An arginine stood out at this site on the transcriptional regulator MraZ, from an unclassified Bacteroidota: it projected from a helix to meet aromatic, polar and acidic side chains of an 81-residue minibinder.

Target sequence: MHFIGEYEVKVDDKGRVMVPVALRKQLPPDMQDRFVLHRGFENCVAMSPYAVFMKEAERIAKMNDKKKSVREYQRFFVDGAVEITLDSNGRMLIPKHLKEWAGLGREIVIATRLKKIEIWSKEKKQTPTAEDGDKFSDMAEDLFGDEDEDGDN

Starting binder: SEEEEEKLKQGQALFNKGFELQDIFEEVIEKNGEDKELVYEKGQEVVESYEKAIKKFEGFPIMKFMAEIKLEKQKERIKEQ

Backbone model:
């Protein structure tokens, strides 16, 4: 599944967010209403179709968990994950703990990155600085600096 | 509801305890693996914590699903010892 688009969306007075129709139509019909919201690595909210999330959850849960790092990843992956179903108007309520994780305000961006849907604070998405660039460069070096191509640079 | 929220918190605590007990279990295998009675005892502590978490996760299908898989893998891991 390969998503295209960025969508600026406002949070309504009840804390709900409209999922853009153009984004939903990129999914198979049986995946358009039911999602899982969970933590993204870069302090965003990840949004996965329910069936896609459950397949990934099964894969991760079945990983060789003799290694502590695998057990830590399993905990991170599922911790705070919440199933949502869009209402009749295509809206969802983002749980408080995920709003706090991502620092979401009244304006958000629903962004696509290849096979992923991510929800960002509009302010964070639009205010990269030299300091921000250094931070992401440091994170990449920490994660992939040992020249292991299994991790991205 | 407040009742559901408390149940989820209790389940999450038991699930996290399961991970902590699993850390101990794997360390016991590495350092004292010849002591099969100790290995089994520590393995059963992990199983019990995940079983309790699963009961608390009724109504929380993602957490219940994850805990059930962890439980089954832990049971298999114990049998392998």
């Amino acid at each position: 599944m390969h998503f295209i688009g960025e969508y600026e969306v406002k949070v309504d007075d009840k804390g709900r967010v409209m999922v853009p129709v153009a984004l939903r139509k990129q999914l198979p019909p049986d995946m358009q209403d039911r999602f899982v919201l969970h933590r993204g690595f870069e302090n965003c909210v990840a949004m996965s179709p329910y069936a896609v999330f459950m397949k990934e959850a099964e894969r991760i849960a079945k990983m060789n968990d003799k290694k502590k790092s695998v057990r830590e990843y399993q905990r991170f992956f599922v911790d705070g994950a919440v199933e949502i179903t869009l209402d009749s108007n295509g809206r969802m309520l983002i749980p408080k703990h995920l709003k706090e994780w991502a620092g979401l305000g009244r304006e958000i961006v629903i962004a696509t990155r290849l096979k992923k849907i991510e929800i960002w604070s509009k302010e964070k998405k639009q205010t990269p600085t030299a300091e921000d660039g250094d931070k992401f460069s440091d994170m990449a070096e920490d994660l992939f600096g040992d020249e292991d191509e299994d991790g991205d640079n | 509801s407040e009742e559901e929220e408390e149940k989820l918190k209790q389940g999450q605590a038991l699930f996290n305890k399961g991970f902590e007990l699993q850390d101990i279990f794997e360390e016991v295998i590495e350092k004292n693996g010849e002591d099969k009675e100790l290995v089994y005892e520590k393995g059963q502590e992990v199983v019990e914590s995940y079983e309790k978490a699963i009961k608390k996760f009724e109504g929380f299908p993602i957490m219940k699903f994850m805990a059930e898989i962890k439980l089954e893998k832990q049971k298999e891991r114990i049998k392998e010892q």

The structures and binding outcomes here are all computed predictions, with no affinity measurements behind them.

That arginine was target R71. The binder's helix 1 lay along it and its neighbours Q74, R75 and V78, while helix 3 covered the target from F53 to K66. Each mutant was made from the best design so far, the template.

## Mutant 1: E26R/K73R

Binder E26, on helix 1, grazed target K66 and R71, and binder K73, on helix 3, rested on target K62. E26R/K73R left a weaker predicted binder. R26 leaned on target K66, while R73 paired with target D65 and hydrogen-bonded to the backbone of A61 and M63. Binder K70 and R77 lost packing against the target, which may have outweighed those additions.

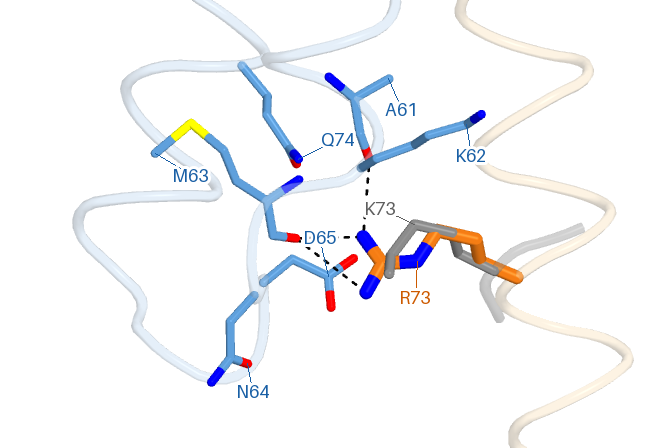
K73R near target A61, K62, M63 and D65, with the old side chain gray, the new one orange and target residues blue. Dashes in these pictures mark polar contacts in a single prediction; only those that persist from model to model count as bonds in the text.

## Mutant 2: E26R/R77G

E26R returned with a mutation of binder R77, which lay against the like-charged target K66. With E26R/R77G applied, predicted binding was maintained, and the template stayed. G77 made no lasting contact, and binder E80 paired with K66, but R26 sat close to target R71. One repulsion may simply have replaced another.

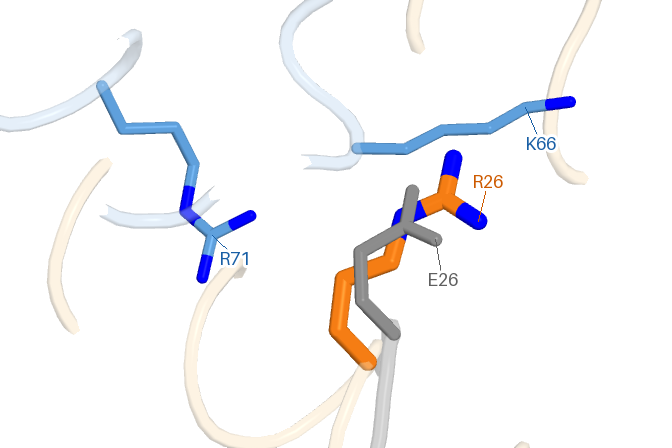
E26R beside target K66 and R71.

## Mutant 3: D23W

Binder D23, on helix 1, touched target K68 and formed a salt bridge with R71. D23W was a large loss for modelled binding. Tryptophan lay against both residues but could not keep the ion pair, suggesting that this basic patch valued charge over surface area.

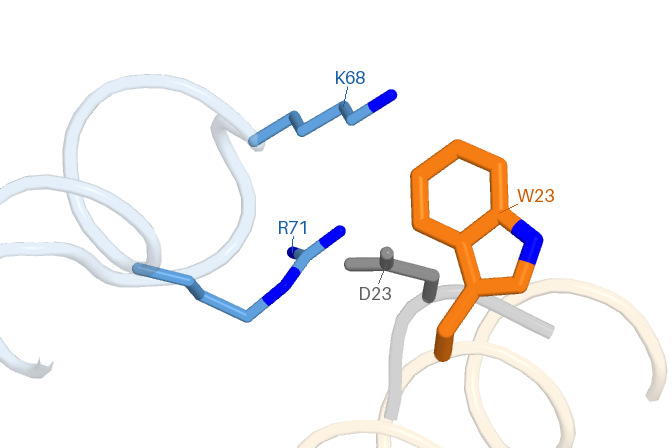
D23W with target K68 and R71.

## Mutant 4: Q22Y/D23S

Next to D23 and its salt bridge, binder Q22 hydrogen-bonded to target D65 and rested on R71. Grafting Q22Y/D23S onto the template loosened its predicted grip. The tyrosine only brushed the target, and the serine offered R71 a neutral hydrogen bond in place of an ion pair. Either change could have been responsible.

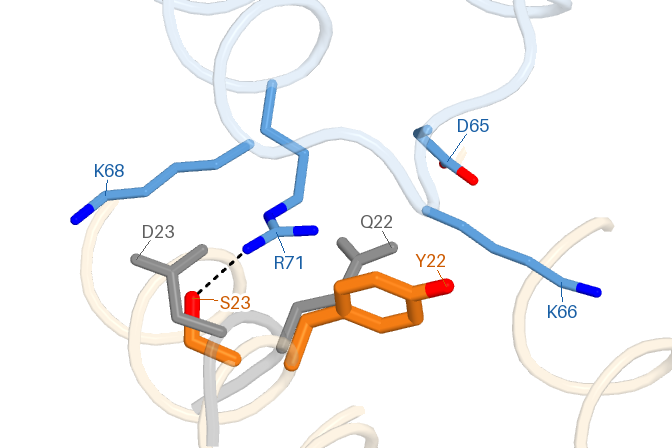
Q22Y/D23S among target D65, K66, K68 and R71.

## Mutant 5: D23E/K73L

These mutations lengthened the acid paired with target R71 and removed the charge from the lysine on target K62. D23E/K73L left the binder weaker in the prediction. L73 still touched K62, but E23 bridged to target K68 instead of R71. The acid's reach may therefore matter, although the two mutations were not separated.

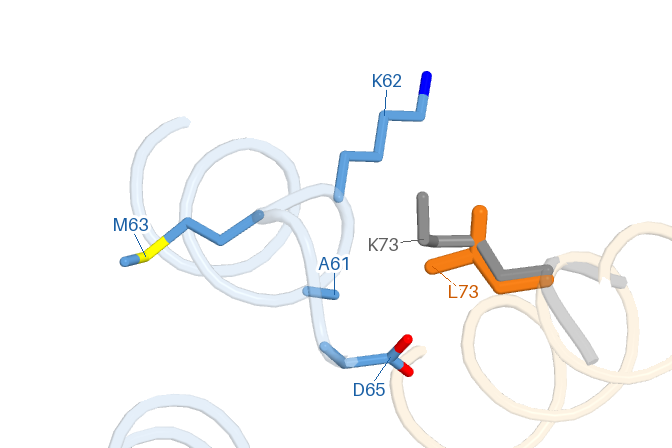
K73L near target A61, K62, M63 and D65.

## Mutant 6: E26Q/K70N

Whereas binder E26 was peripheral, K70 on helix 3 formed a salt bridge with target D65 and a hydrogen bond with Q74. With E26Q/K70N applied, computed binding was sharply reduced. Q26 settled on target R71, but the short N70 held nothing steadily. Losing the lysine's links seems the likelier cause, even though binder K73 picked up D65.

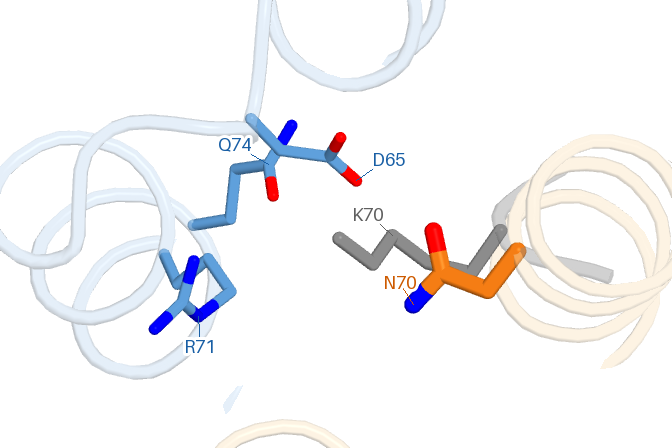
K70N with target D65, R71 and Q74.

## Mutant 7: N16S

Binder N16, on helix 1, only just reached target R75. N16S was predicted to be binding-neutral and was not kept. Serine hydrogen-bonded to R75 while binder M63 slipped off target V78, perhaps an even trade.

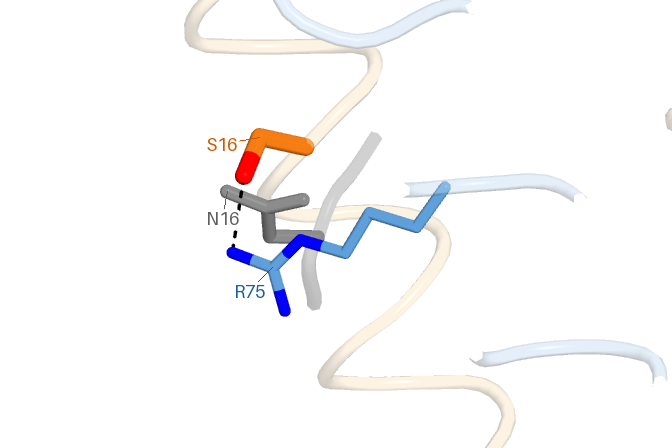
N16S beside target R75.

## Mutant 8: Q22F

Binder Q22, which linked target D65 and R71, was now changed alone. Putting Q22F on the template loosened its modelled hold. The ring still lay on R71 but could not hydrogen-bond to D65. That missing bond probably explains the decline, which new polar contacts elsewhere did not prevent.

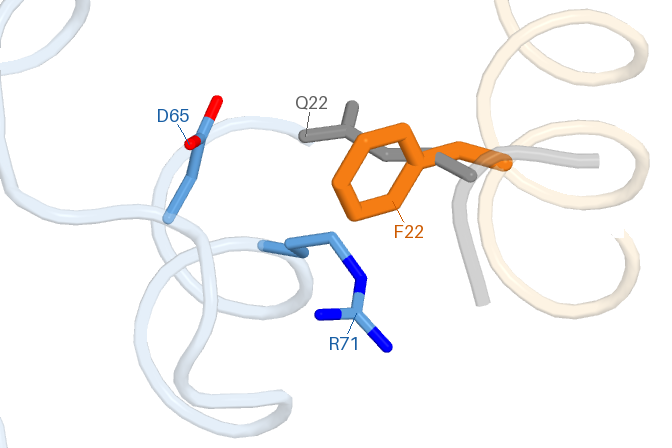
Q22F with target D65 and R71.

## Mutant 9: I62S

Binder I62, on helix 3, sat against target V36, F53, M54 and E83. I62S made a stronger predicted binder and became the template. Serine kept F53 and hydrogen-bonded to E83 through both side chain and backbone, while binder N16 gained a bond to target D79. Satisfying the carboxylate on the target's strand was apparently worth more than the hydrophobic contacts given up.

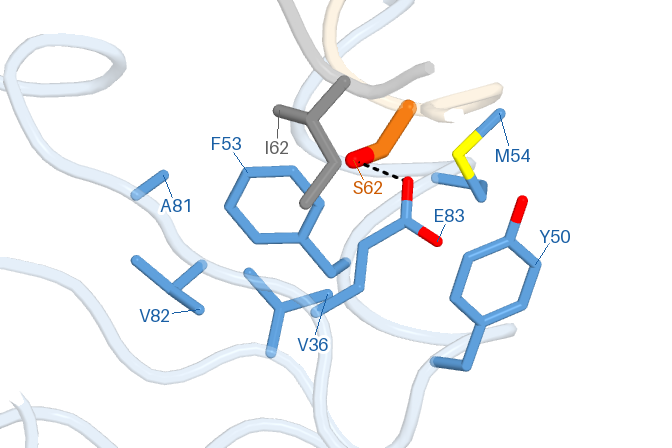
I62S among target V36, F53, M54 and E83.

## Mutant 10: E26Y

In the new template, binder E26 rested on target R71. With E26Y applied, binding was expected to hold steady, so glutamate stayed. Tyrosine covered target K66 as well as R71, but extra contact with such flexible side chains may have been worth little.

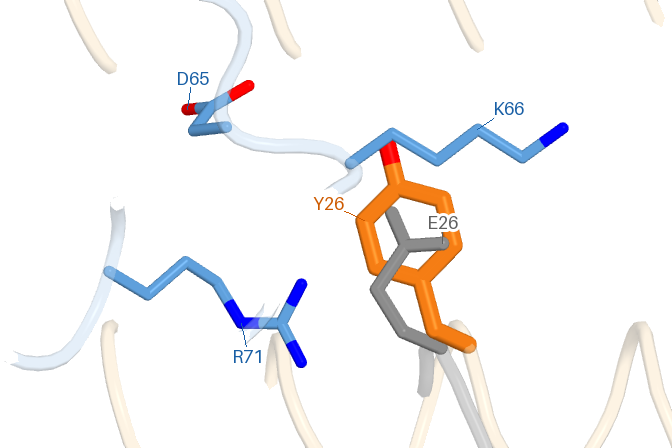
E26Y near target D65, K66 and R71.

## Mutant 11: F65M/R77H

On helix 3, binder F65 lay on target M54 and E58, and binder R77 still abutted target K66. F65M/R77H was a predicted gain for binding, and both joined I62S in the template. The flexible methionine also reached target A57, while histidine kept the K66 contact without arginine's full positive charge. Better fit and less repulsion are both plausible, and neither mutation was tested alone.

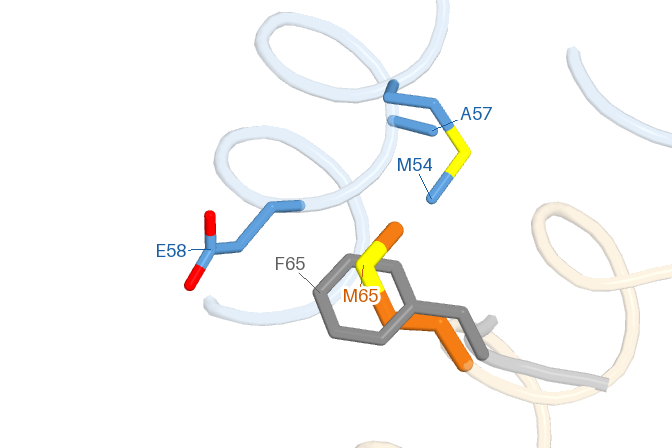
F65M against target M54, A57 and E58.

## Mutant 12: F15V/M66E

Binder F15 and M66 converged on target V78 from their two helices, with M66 also touching target A57, A61 and F77. Grafting on F15V/M66E greatly loosened the predicted grip. The binder could no longer be placed reliably, so there were no new contacts to read. A carboxylate in that hydrophobic patch would probably be costly, and the smaller valine may have added to the damage.

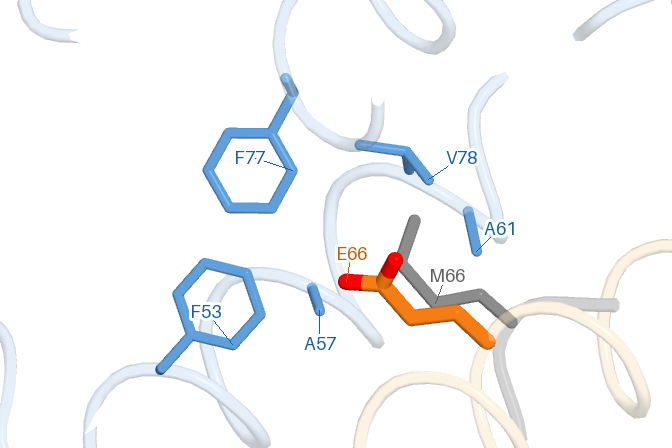
M66E with target A57, A61, F77 and V78.

## Mutant 13: E26F

Binder E26, still on target R71, was next replaced by phenylalanine. E26F left an equally good binder by prediction, and the template was unchanged. The ring spread over target D65, K66 and R71, yet, as with tyrosine, broader contact brought no clear benefit.

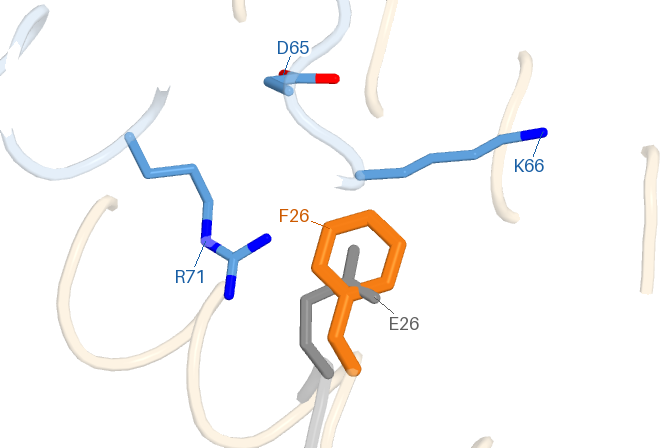
E26F beside target D65, K66 and R71.

## Mutant 14: F15R/Q22N

Binder F15 covered target V78, and binder Q22 hydrogen-bonded to target D65. With F15R/Q22N applied, modelled binding was reduced. R15 still touched V78, but the shorter N22 lost the D65 bond, and binder F19 came off target R71. The missing bond echoed Q22F, though placing a charge beside the valine may also have hurt.

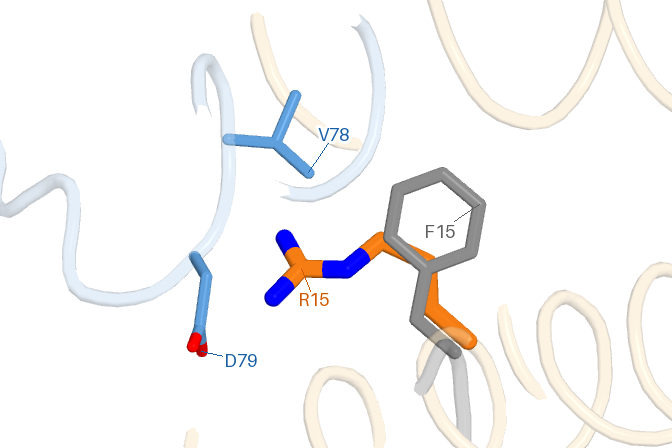
F15R near target V78 and D79.

## Mutant 15: K73M

Binder K73 lay alongside target K62. K73M was computed to be binding-neutral and was not carried forward. Methionine made the same contact, suggesting that the lysine had contributed mainly through its aliphatic stem.

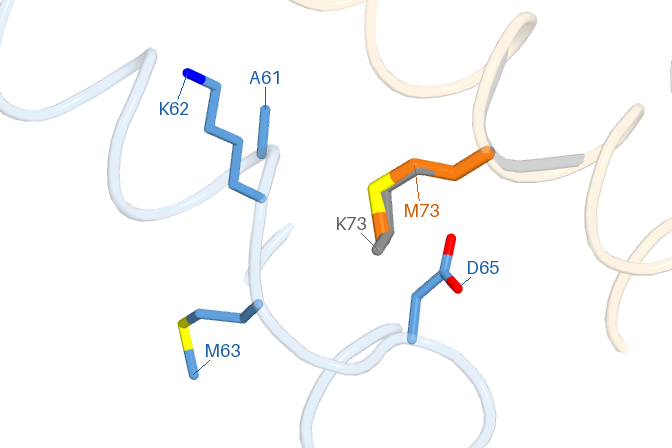
K73M with target A61, K62, M63 and D65.

## Mutant 16: E20Q

Binder E20, on helix 1, formed a salt bridge with target R75. Adding E20Q left the predicted grip unchanged, and the template kept its glutamate. Glutamine scarcely reached R75, so this ion pair seemed dispensable, perhaps because water competed for it.

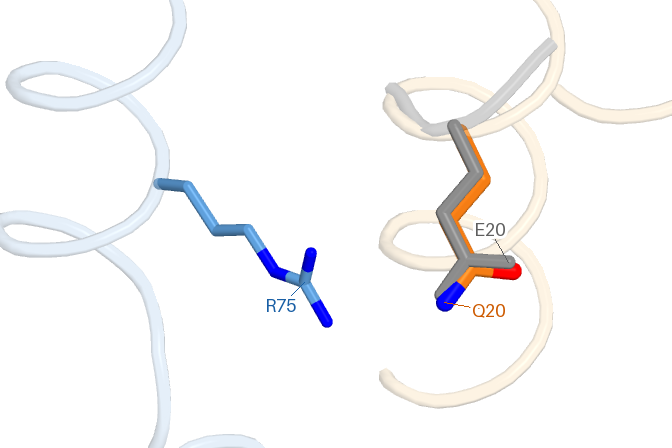
E20Q beside target R75.

## Mutant 17: Q12H/E26F

Binder Q12, on helix 1, hydrogen-bonded to the backbone of target A81, and binder E26 touched target R71. Q12H/E26F yielded a stronger predicted binder and became the template. Histidine kept the backbone bond and nestled against the target loop at G80 and A81, while F26 repeated its earlier contacts. Binder L8 and M63 also closed onto target V82 and A81, respectively. Since E26F alone had been neutral, the gain probably came from Q12H, by itself or together with F26.

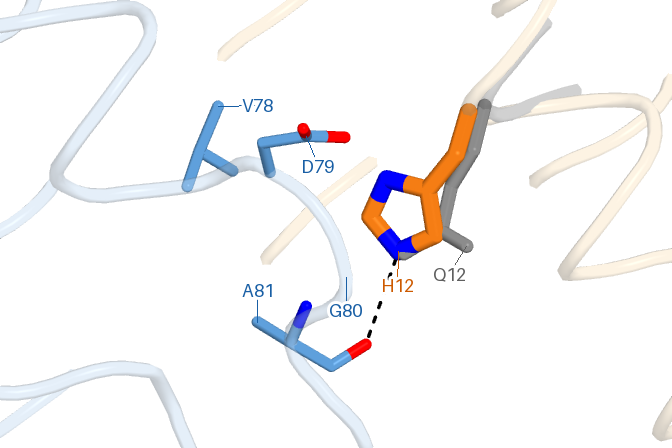
Q12H near target V78, D79, G80 and A81.

## Mutant 18: Q22R/D23W

Binder Q22 still bonded to target D65, and binder D23 to target R71. With Q22R/D23W applied, predicted binding fell steeply. R22 formed a salt bridge with D65 but left R71, and W23 lay across target K68, R71 and E72. As with D23W alone, losing the ion pair to R71 was a likely cause.

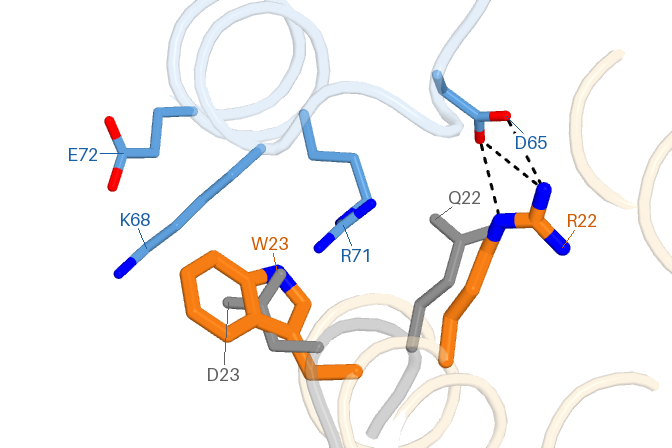
Q22R/D23W among target D65, K68, R71 and E72.

## The final design and the target's preferences

The best design was mutant 17, carrying Q12H/E26F/I62S/F65M/R77H. It was predicted to bind far better than the starting binder, with a confidently modelled interface.

Final binder: SEEEEEKLKQGHALFNKGFELQDIFFEVIEKNGEDKELVYEKGQEVVESYEKAIKKFEGFPSMKMMAEIKLEKQKEHIKEQ

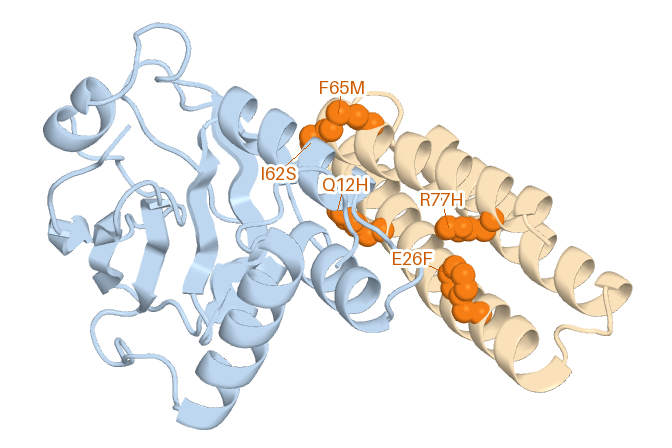
The final complex, with the target pale blue, the binder pale orange and side chains that differ from the start as orange spheres.

The predictions favored a hydrophobic centre, with binder F15 and M66 around target V78, although these were changed only in double mutants. Beside it they favored a precise polar set: aspartate at binder position 23 for target R71, glutamine at 22 for target D65, and lysine at 70 for target D65 and Q74. Binder F19 and I69 also lined the interface but were never varied.

Around that centre, the models preferred serine at binder position 62 for target E83, histidine at 12 against the target's G80 and A81 loop (seen with F26), and methionine at 65 together with histidine at 77. Binder positions 16, 20, 26 and 73 tolerated the single mutations tried without benefiting. The predictions argued against bulky replacements at 22 or 23, a shortened side chain at 70 and charge in the hydrophobic centre, and extra contacts alone were no guarantee of better predicted binding.